Designing a minibinder against an NYN domain protein

The surface this binder covers lies mostly near the C-terminal end of its target, an NYN domain-containing protein from Actinomycetes. It consists largely of loops and short stretches of strand, with aromatic rings, prolines and lysines among its side chains. The binder, 84 residues long, meets it mainly with a four-stranded sheet.

Target sequence: MTDRVEVFLDYQNVHLAAHECFAPRFGVPVHQTLVHPLAVAERIVEKRKHGGLLQGVRVFRGRPNPEHEPTPAAANDAQSAAWSRDPRVTMIRRPLNYRGWPKERPREKGVDVALAISLVETALRAEYDVAVVFTSDTDLLPAIEMAFRETKPKIEIAAWTGKNPLWFPDELKMKRYLPYCHFLSELDFEDVRDRTRYI

Starting binder sequence: GVEIKASGAAAEYLVRLAERLQAREFTNDPEDLRRFVESQGVAPENYQIFRASDDELVVIVRHRGVSLRFNAKTKKALVYPSNN

Modelled complex:
Amino acid sequence: MTDRVEVFLDYQNVHLAAHECFAPRFGVPVHQTLVHPLAVAERIVEKRKHGGLLQGVRVFRGRPNPEHEPTPAAANDAQSAAWSRDPRVTMIRRPLNYRGWPKERPREKGVDVALAISLVETALRAEYDVAVVFTSDTDLLPAIEMAFRETKPKIEIAAWTGKNPLWFPDELKMKRYLPYCHFLSELDFEDVRDRTRYI
Amino acid sequence: GVEIKASGAAAEYLVRLAERLQAREFTNDPEDLRRFVESQGVAPENYQIFRASDDELVVIVRHRGVSLRFNAKTKKALVYPSNN
């Protein structure tokens, strides 16, 4: 009777939103506001009133190319290694797109698609009872809508209290859709911060 | 009261809306909250209602780059700058 909960983290979206909300002052580097994916996922399940057992957390992010960006790549790799020591943490990384480098910063490519496919595939197979999707990226709405309407698991979302959560289009609201949203506060952020120094 | 992390006319509008929300009791039926919010002139595309728990409804209203978050059970209200 205990829900098996799988958390899907759009890591860059989650991290940068926390930074914007909770960095102690303007100009704080983003590497000082990292969150630990397992801690985030555990806090979501802990706050869930009907309980649950965290089955896993899937972390989706870009991976810097070490030949272009050696320091960011080393930090990203160290984070991935440290976080995935717990077998409940699955790291899914896609190479950043460097097409305009060095004149333009590299961009994530295919990370949202990887999350969408993972969510739809695992929800169709009913690999868990509840999926919690932590993102505000509306590009994921088609996958979330499909999983919500066509699969057995419950689909819930999460957001930081200082940011608007995933914003659903009016058409979906007309069907009496009322998503569960797990709101994480500044105190929650402080409890789930990853204060580890990475290379 | 209303916790305020934004300023300007949009924030003042949302603070007044928050005070009207705080002055009323809401059932756990999301239609009760929806009807009130729309009765205050908020267009459907400018708010969303979320279930924060089985007995906690949260409405977020966006207005000109500022948002209001209101919990219908606890009456807590926060006005903050937003991305839209």
């Amino acid at each position: 009777m205990t829900d098996r909960v799988e958390v899907f983290l759009d890591y860059q979206n989650v991290h940068l939103a926390a930074h914007e909300c909770f960095a102690p002052r303007f100009g704080v580097p983003v590497h000082q506001t990292l969150v630990h994916p397992l801690a985030v996922a555990e806090r979501i399940v802990e706050k869930r009133k009907h309980g649950g057992l965290l089955q896993g957390v899937r972390v989706f992010r870009g991976r810097p190319n070490p030949e272009h960006e050696p320091t960011p790549a080393a930090a990203n790799d160290a984070q991935s290694a440290a976080w995935s020591r717990d077998p409940r943490v699955t790291m899914i990384r896609r190479p950043l797109n460097y097409r305009g480098w060095p004149k333009e910063r590299p961009r994530e490519k295919g990370v949202d698609v990887a999350l969408a496919i993972s969510l739809v595939e695992t929800a169709l197979r009913a690999e868990y009872d509840v999926a919690v999707v932590f993102t505000s990226d509306t590009d994921l709405l088609p996958a979330i809508e499909m999983a919500f309407r066509e699969t057995k698991p419950k689909i819930e979302i999460a957001a930081w209290t200082g940011k608007n959560p995933l914003w659903f289009p009016d058409e979906l609201k007309m069907k009496r859709y009322l998503p569960y949203c797990h709101f994480l506060s500044e105190l929650d952020f402080e409890d789930v911060r990853d204060r580890t120094r990475y290379i | 009261g209303v916790e305020i992390k934004a300023s300007g006319a949009a924030a003042e509008y949302l603070v007044r809306l928050a005070e009207r929300l705080q002055a009323r009791e809401f059932t756990n039926d999301p239609e009760d909250l929806r009807r009130f919010v729309e009765s205050q002139g908020v267009a459907p595309e400018n708010y969303q209602i979320f279930r924060a728990s089985d007995d906690e409804l949260v409405v977020i209203v966006r207005h000109r780059g500022v948002s209001l978050r209101f919990n219908a059970k606890t009456k807590k209200a926060l006005v903050y700058p937003s991305n839209n």

Nothing here is measured: every structure and every outcome is a computed prediction. A script chooses the changes, and each variant is made from the running best and compared with it.

1. Problem: What does F50L, in the binder's first strand, do to the starting design? Solution: The variant ranks higher and becomes the running best. Phe50 lies against the target's Ile157, Pro165, Pro179, Cys181 and Phe183. Leucine keeps the prolines and the cysteine, gives up Ile157 and Phe183, and reaches Phe168. Nearby, the binder's Gln48 trades its side-on contact with Phe168 for a hydrogen bond to the backbone of target Leu166. A smaller, still nonpolar side chain may fit this hydrophobic patch more comfortably.

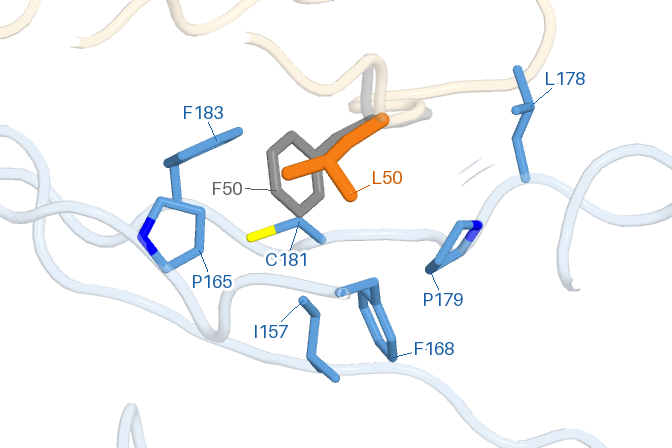
F50L near target Pro165, Phe168, Pro179 and Cys181, with the old side chain in gray, the new one in orange and target residues in blue. Only one of the repeated predictions is pictured each time, with dashes for its possible hydrogen bonds; the text counts only contacts that most of the models share.

2. Problem: How do P30Q in the second helix, Y47D in the first strand and L57Q in the second strand fare together? Solution: The predicted effect is strongly negative, and the changes are dropped. In the running best, Pro30 rests on target Leu178, while Tyr47 grazes Trp167 and Leu57 grazes Leu178. The variant cannot be placed on the target with confidence, so there are no new contacts to read. Losing nonpolar bulk could disturb either the interface or the binder's fold, and no single change can be blamed.

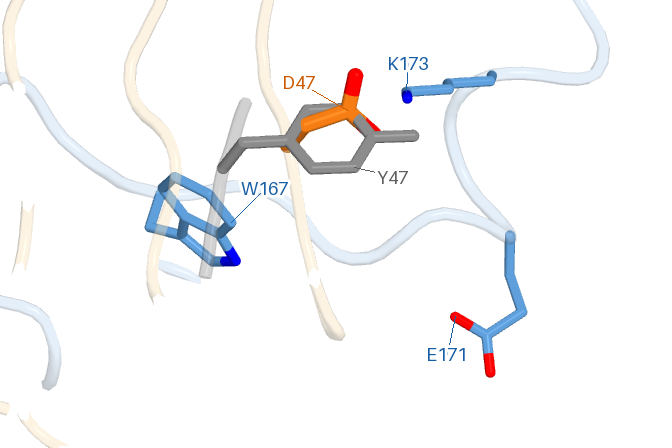
Y47D with target Trp167, Glu171 and Lys173.

3. Problem: What comes of combining S39E in the second helix, L50M in the first strand and Y80F in the fourth? Solution: The set is predicted to be neutral and is not kept. Position 39 has no lasting contact with the target in either form. Met50 holds on to target Pro165, Pro179 and Cys181 but loses Phe168. Phe80 still covers target Gly162, Lys163 and Asn164, although without a hydroxyl it cannot hydrogen bond to Asn164. That bond may be dispensable, unless another change hides its cost.

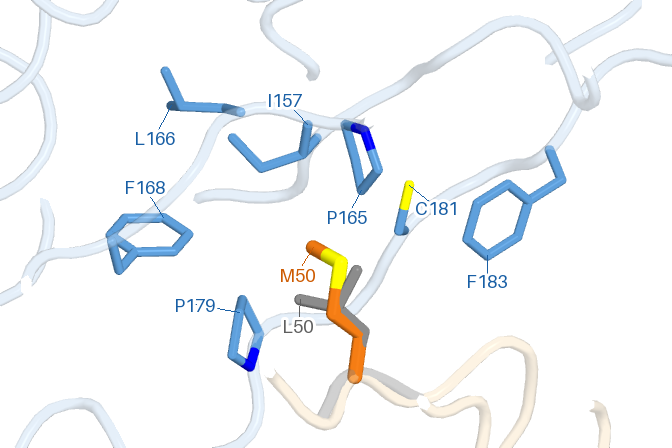
L50M among target Pro165, Phe168, Pro179, Cys181 and Phe183.

4. Problem: Does Q48M, in the first strand, alter the ranking? Solution: The variant ranks about level with the running best, so Gln48 stays. Glutamine hydrogen bonds to the backbone of target Leu166 and Phe168 and leans on Trp167. Methionine gives up those bonds and instead lies against Pro165, Trp167 and Phe168. Added nonpolar contact seems to make up for the lost polar ones.

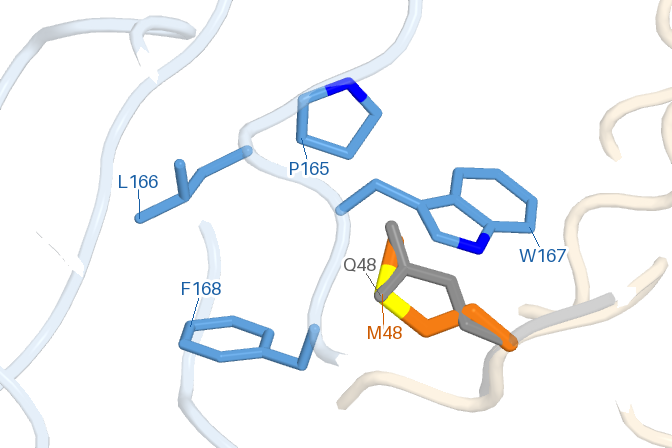
Q48M beside target Pro165, Leu166, Trp167 and Phe168.

5. Problem: What is the effect of Y80W in the fourth strand? Solution: Predicted affinity is lower, and tyrosine remains. Both rings cover the target loop from Gly162 to Asn164, but tryptophan hydrogen bonds to the backbone of Gly162 where tyrosine bonds to Asn164. Since the variant with Phe80 holds its rank without the Asn164 bond, the larger ring's fit is the likelier trouble.

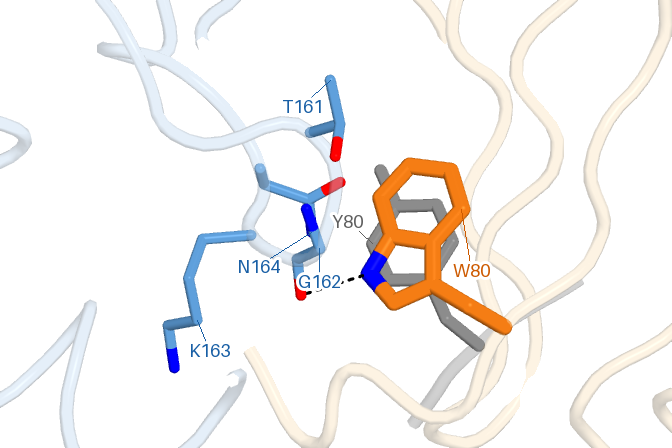
Y80W beside target Thr161, Gly162, Lys163 and Asn164.

6. Problem: How does the design respond to R69L in the third strand? Solution: This change is predicted to be beneficial and joins F50L in the running best. Arg69 touches target Thr161 and Phe183, whereas leucine touches only Phe183. The binder's Leu78 now meets Thr161 and its Ile49 meets Leu178, while Tyr80 loses some contact with Asn164. Leucine plausibly suits the phenylalanine ring because it offers a nonpolar surface with no charge to keep hydrated.

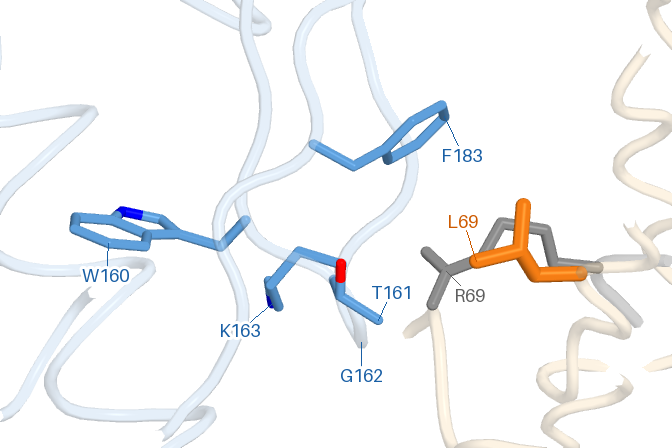
R69L near target Trp160, Thr161 and Phe183.

7. Problem: What follows from D55E, at the start of the second strand? Solution: The ranking is essentially unchanged, and the change is left behind. Neither aspartate nor glutamate makes a consistent contact with the target here. Lengthening the side chain by one carbon while keeping its charge gives the target little to respond to.

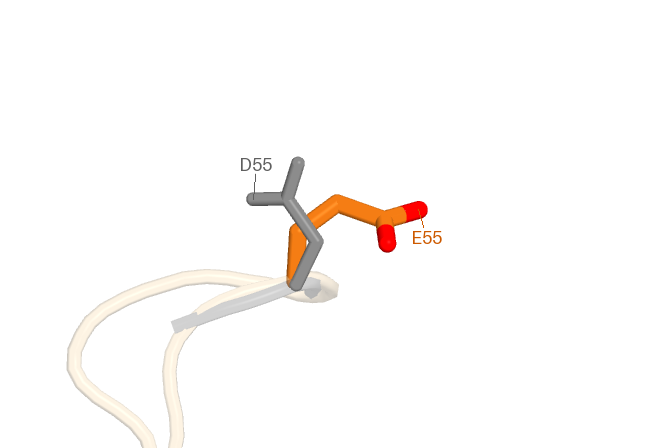
D55E, with no target residue close enough to be drawn.

8. Problem: What happens with N46V in the loop before the first strand, L50Y in that strand and I60F in the second? Solution: Together they are predicted to be highly deleterious, and none is kept. Position 46 only brushes target Trp167, before and after. Tyr50 adds Ile157 and Phe183 to leucine's contacts and hydrogen bonds to the backbone of Leu166, a bond the binder's Gln48 loses. Phe60 adds target Asn164 to isoleucine's Pro165 and Trp167. More contact is therefore no guarantee of a better design. The two new rings may crowd the area around Pro165, but their effects cannot be separated.

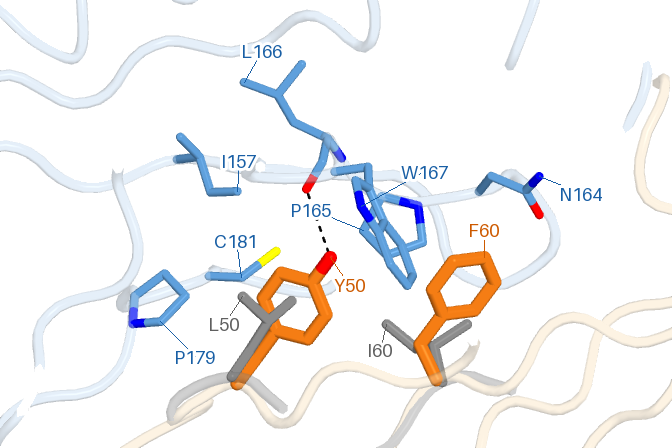
L50Y and I60F around target Pro165, Leu166, Trp167 and Cys181.

9. Problem: How does I60V, in the second strand, compare? Solution: It is predicted to be harmless but brings no gain, so Ile60 stays in the running best. Valine reaches the same target residues, Pro165 and Trp167, suggesting that isoleucine's extra carbon is not needed. Elsewhere, the backbone of binder Pro44 gains a hydrogen bond to target Lys173, and binder Lys73 comes near the similarly charged target Lys49.

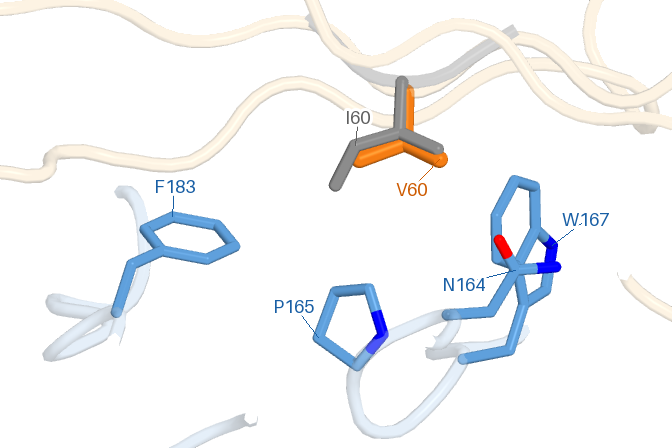
I60V near target Asn164, Pro165, Trp167 and Phe183.

10. Problem: What does A52N do at the end of the first strand? Solution: The predicted effect is negligible, and the running best is unchanged. Alanine just grazes target Cys181. Asparagine comes within reach of Lys49 and Phe183 as well, but all these contacts are faint, probably too faint to matter.

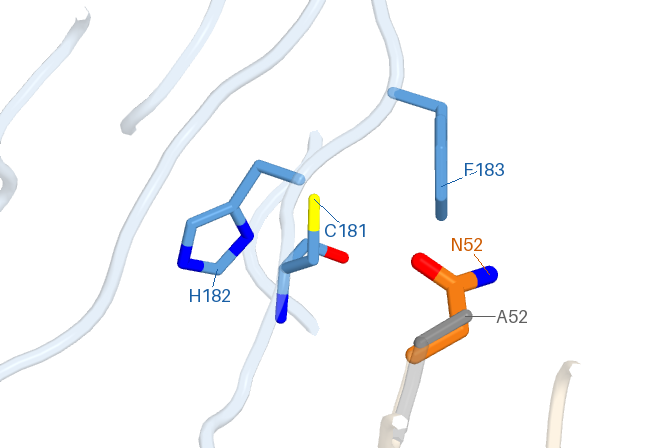
A52N beside target Cys181, His182 and Phe183.

11. Problem: And what about A52K at the same position? Solution: This variant also ranks alongside the running best and is set aside. Lysine skims target Tyr180 as well as the Cys181 that alanine skims, and forms no salt bridge. The position appears to have room for different side chains without gripping them.

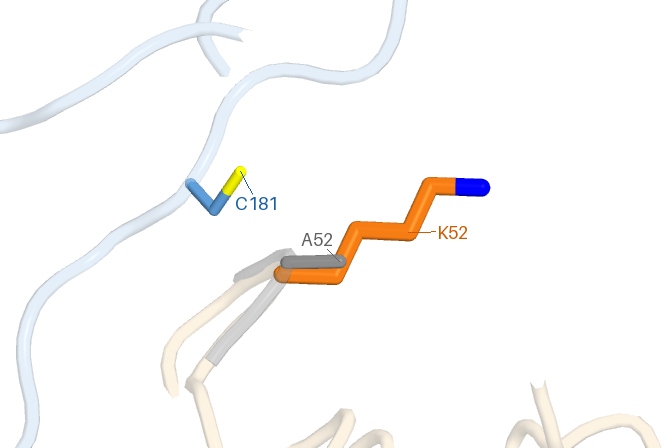
A52K beside target Cys181.

12. Problem: What results when A52N and I60V are combined with K76F in the fourth strand? Solution: Predicted affinity is higher, and all three changes enter the running best. Asn52 now rests against target Phe183, and Val60 keeps Pro165 and Trp167. Phe76 lightly touches target Thr161, where lysine has no stable contact. The loop after position 52 also changes partners. Binder Ser53 swaps side-on contact with target Lys49 for a backbone hydrogen bond to it, bonds to His182 and touches Lys47, while binder Asp54 loses its bonds to His50 and Tyr180. A52N and I60V are each neutral alone, but K76F is never tried alone, so the gain could come from it or from the combination.

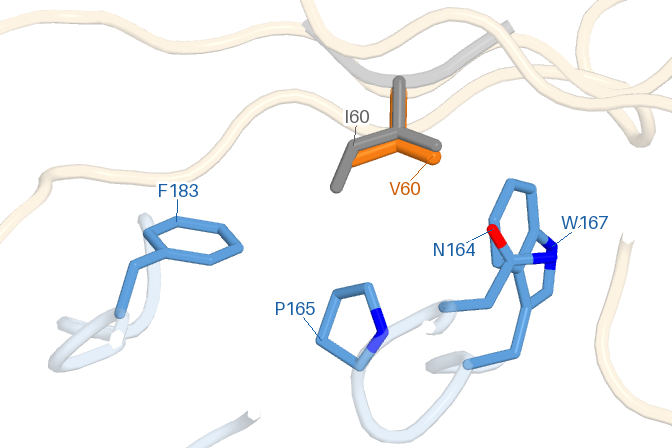
I60V with target Asn164, Pro165, Trp167 and Phe183.

13. Problem: Where does L50Q, in the first strand, leave the design? Solution: It ranks lower, and leucine is retained. Leu50 at this stage touches target Pro165, Pro179, Cys181 and Phe183. Glutamine keeps only Cys181 of these, meeting Leu178 and hydrogen bonding to the backbone of Pro179. The binder's Arg51 loses its own backbone bond to Pro179, and both it and Pro30 lose Leu178. The polar amide seems to leave the hydrophobic patch poorly covered and disturb the strand pairing, which a new bond from Asn52 to the backbone of target Phe183 does not offset.

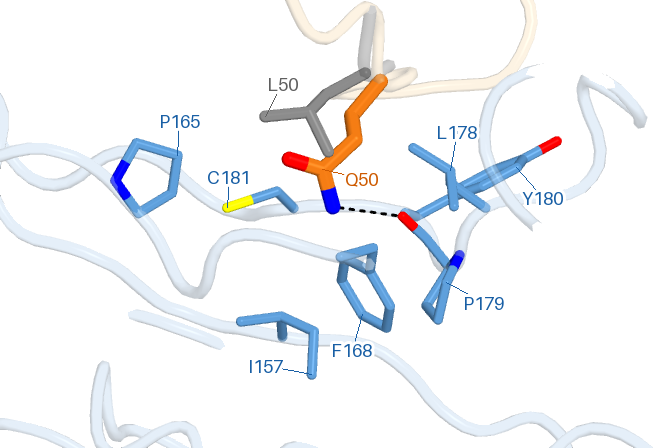
L50Q among target Pro165, Leu178, Pro179 and Cys181.

14. Problem: Does R62K, in the second strand, make a difference? Solution: The change is predicted to be neutral, and Arg62 stays. Both side chains lie against target Trp167. Each has a long stem and a positive tip, features that suit an aromatic ring, which may explain why either serves.

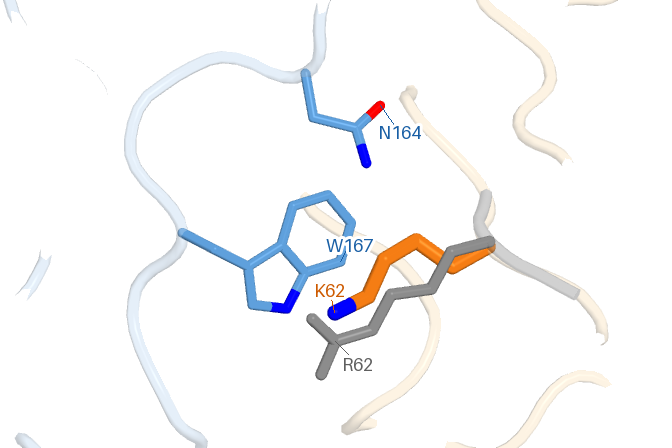
R62K near target Asn164 and Trp167.

15. Problem: What is the result of Y80N in the fourth strand? Solution: It is predicted to be very harmful and is discarded. Tyrosine covers target Gly162 and Lys163 and hydrogen bonds to Asn164, whereas asparagine offers only a bond to the backbone of Gly162. The binder's Leu50 also shifts from Pro179 and Cys181 toward Phe168 and Leu178, and Pro30 loses Leu178. Taken with the phenylalanine and tryptophan variants, this suggests that a six-membered aromatic ring helps seat the sheet.

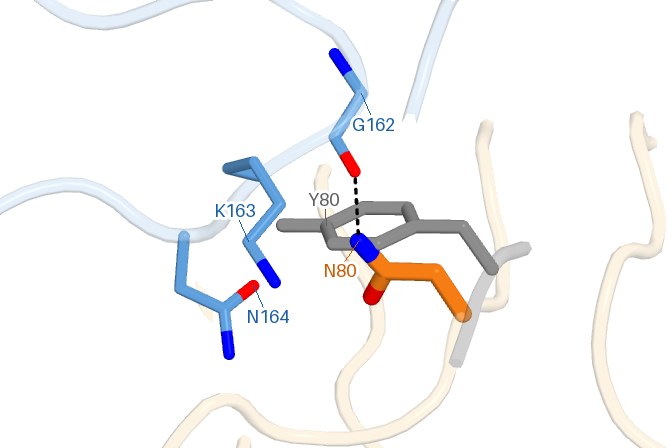
Y80N beside target Gly162, Lys163 and Asn164.

The overall best is variant 12, carrying F50L, A52N, I60V, R69L and K76F. It ranks far higher than the starting design, and its interface is predicted with confidence.

Final binder sequence: GVEIKASGAAAEYLVRLAERLQAREFTNDPEDLRRFVESQGVAPENYQILRNSDDELVVVVRHRGVSLLFNAKTKFALVYPSNN

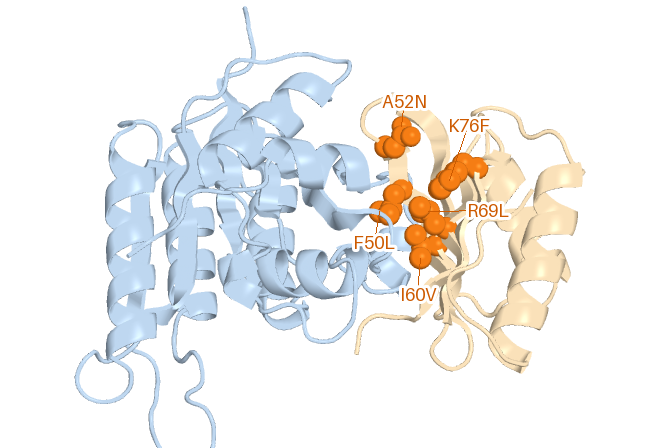
The final complex, with the target in pale blue, the binder in pale orange and the side chains that differ from the start as orange spheres.

For this target, the predictions favor a sheet whose edge pairs with the backbone of target Pro179 and Cys181, as binder Arg51 does, with moderately sized nonpolar side chains nearby. Leucine is favored at binder position 50, against the target's Pro165, Pro179 and Cys181, and at 69, against Phe183. Tyrosine suits position 80, over the loop from target Gly162 to Asn164, and phenylalanine may do as well. Around target Trp167 there is more freedom: glutamine or methionine at binder position 48, isoleucine or valine at 60, and arginine or lysine at 62. Asn52, Val60 and Phe76 are favored as a set.

The predictions argue against phenylalanine or glutamine at 50, and against tryptophan or, especially, asparagine at 80. They also disfavor the combination that puts rings at both 50 and 60, and the one that puts small or flexible polar side chains in place of Pro30, Tyr47 and Leu57.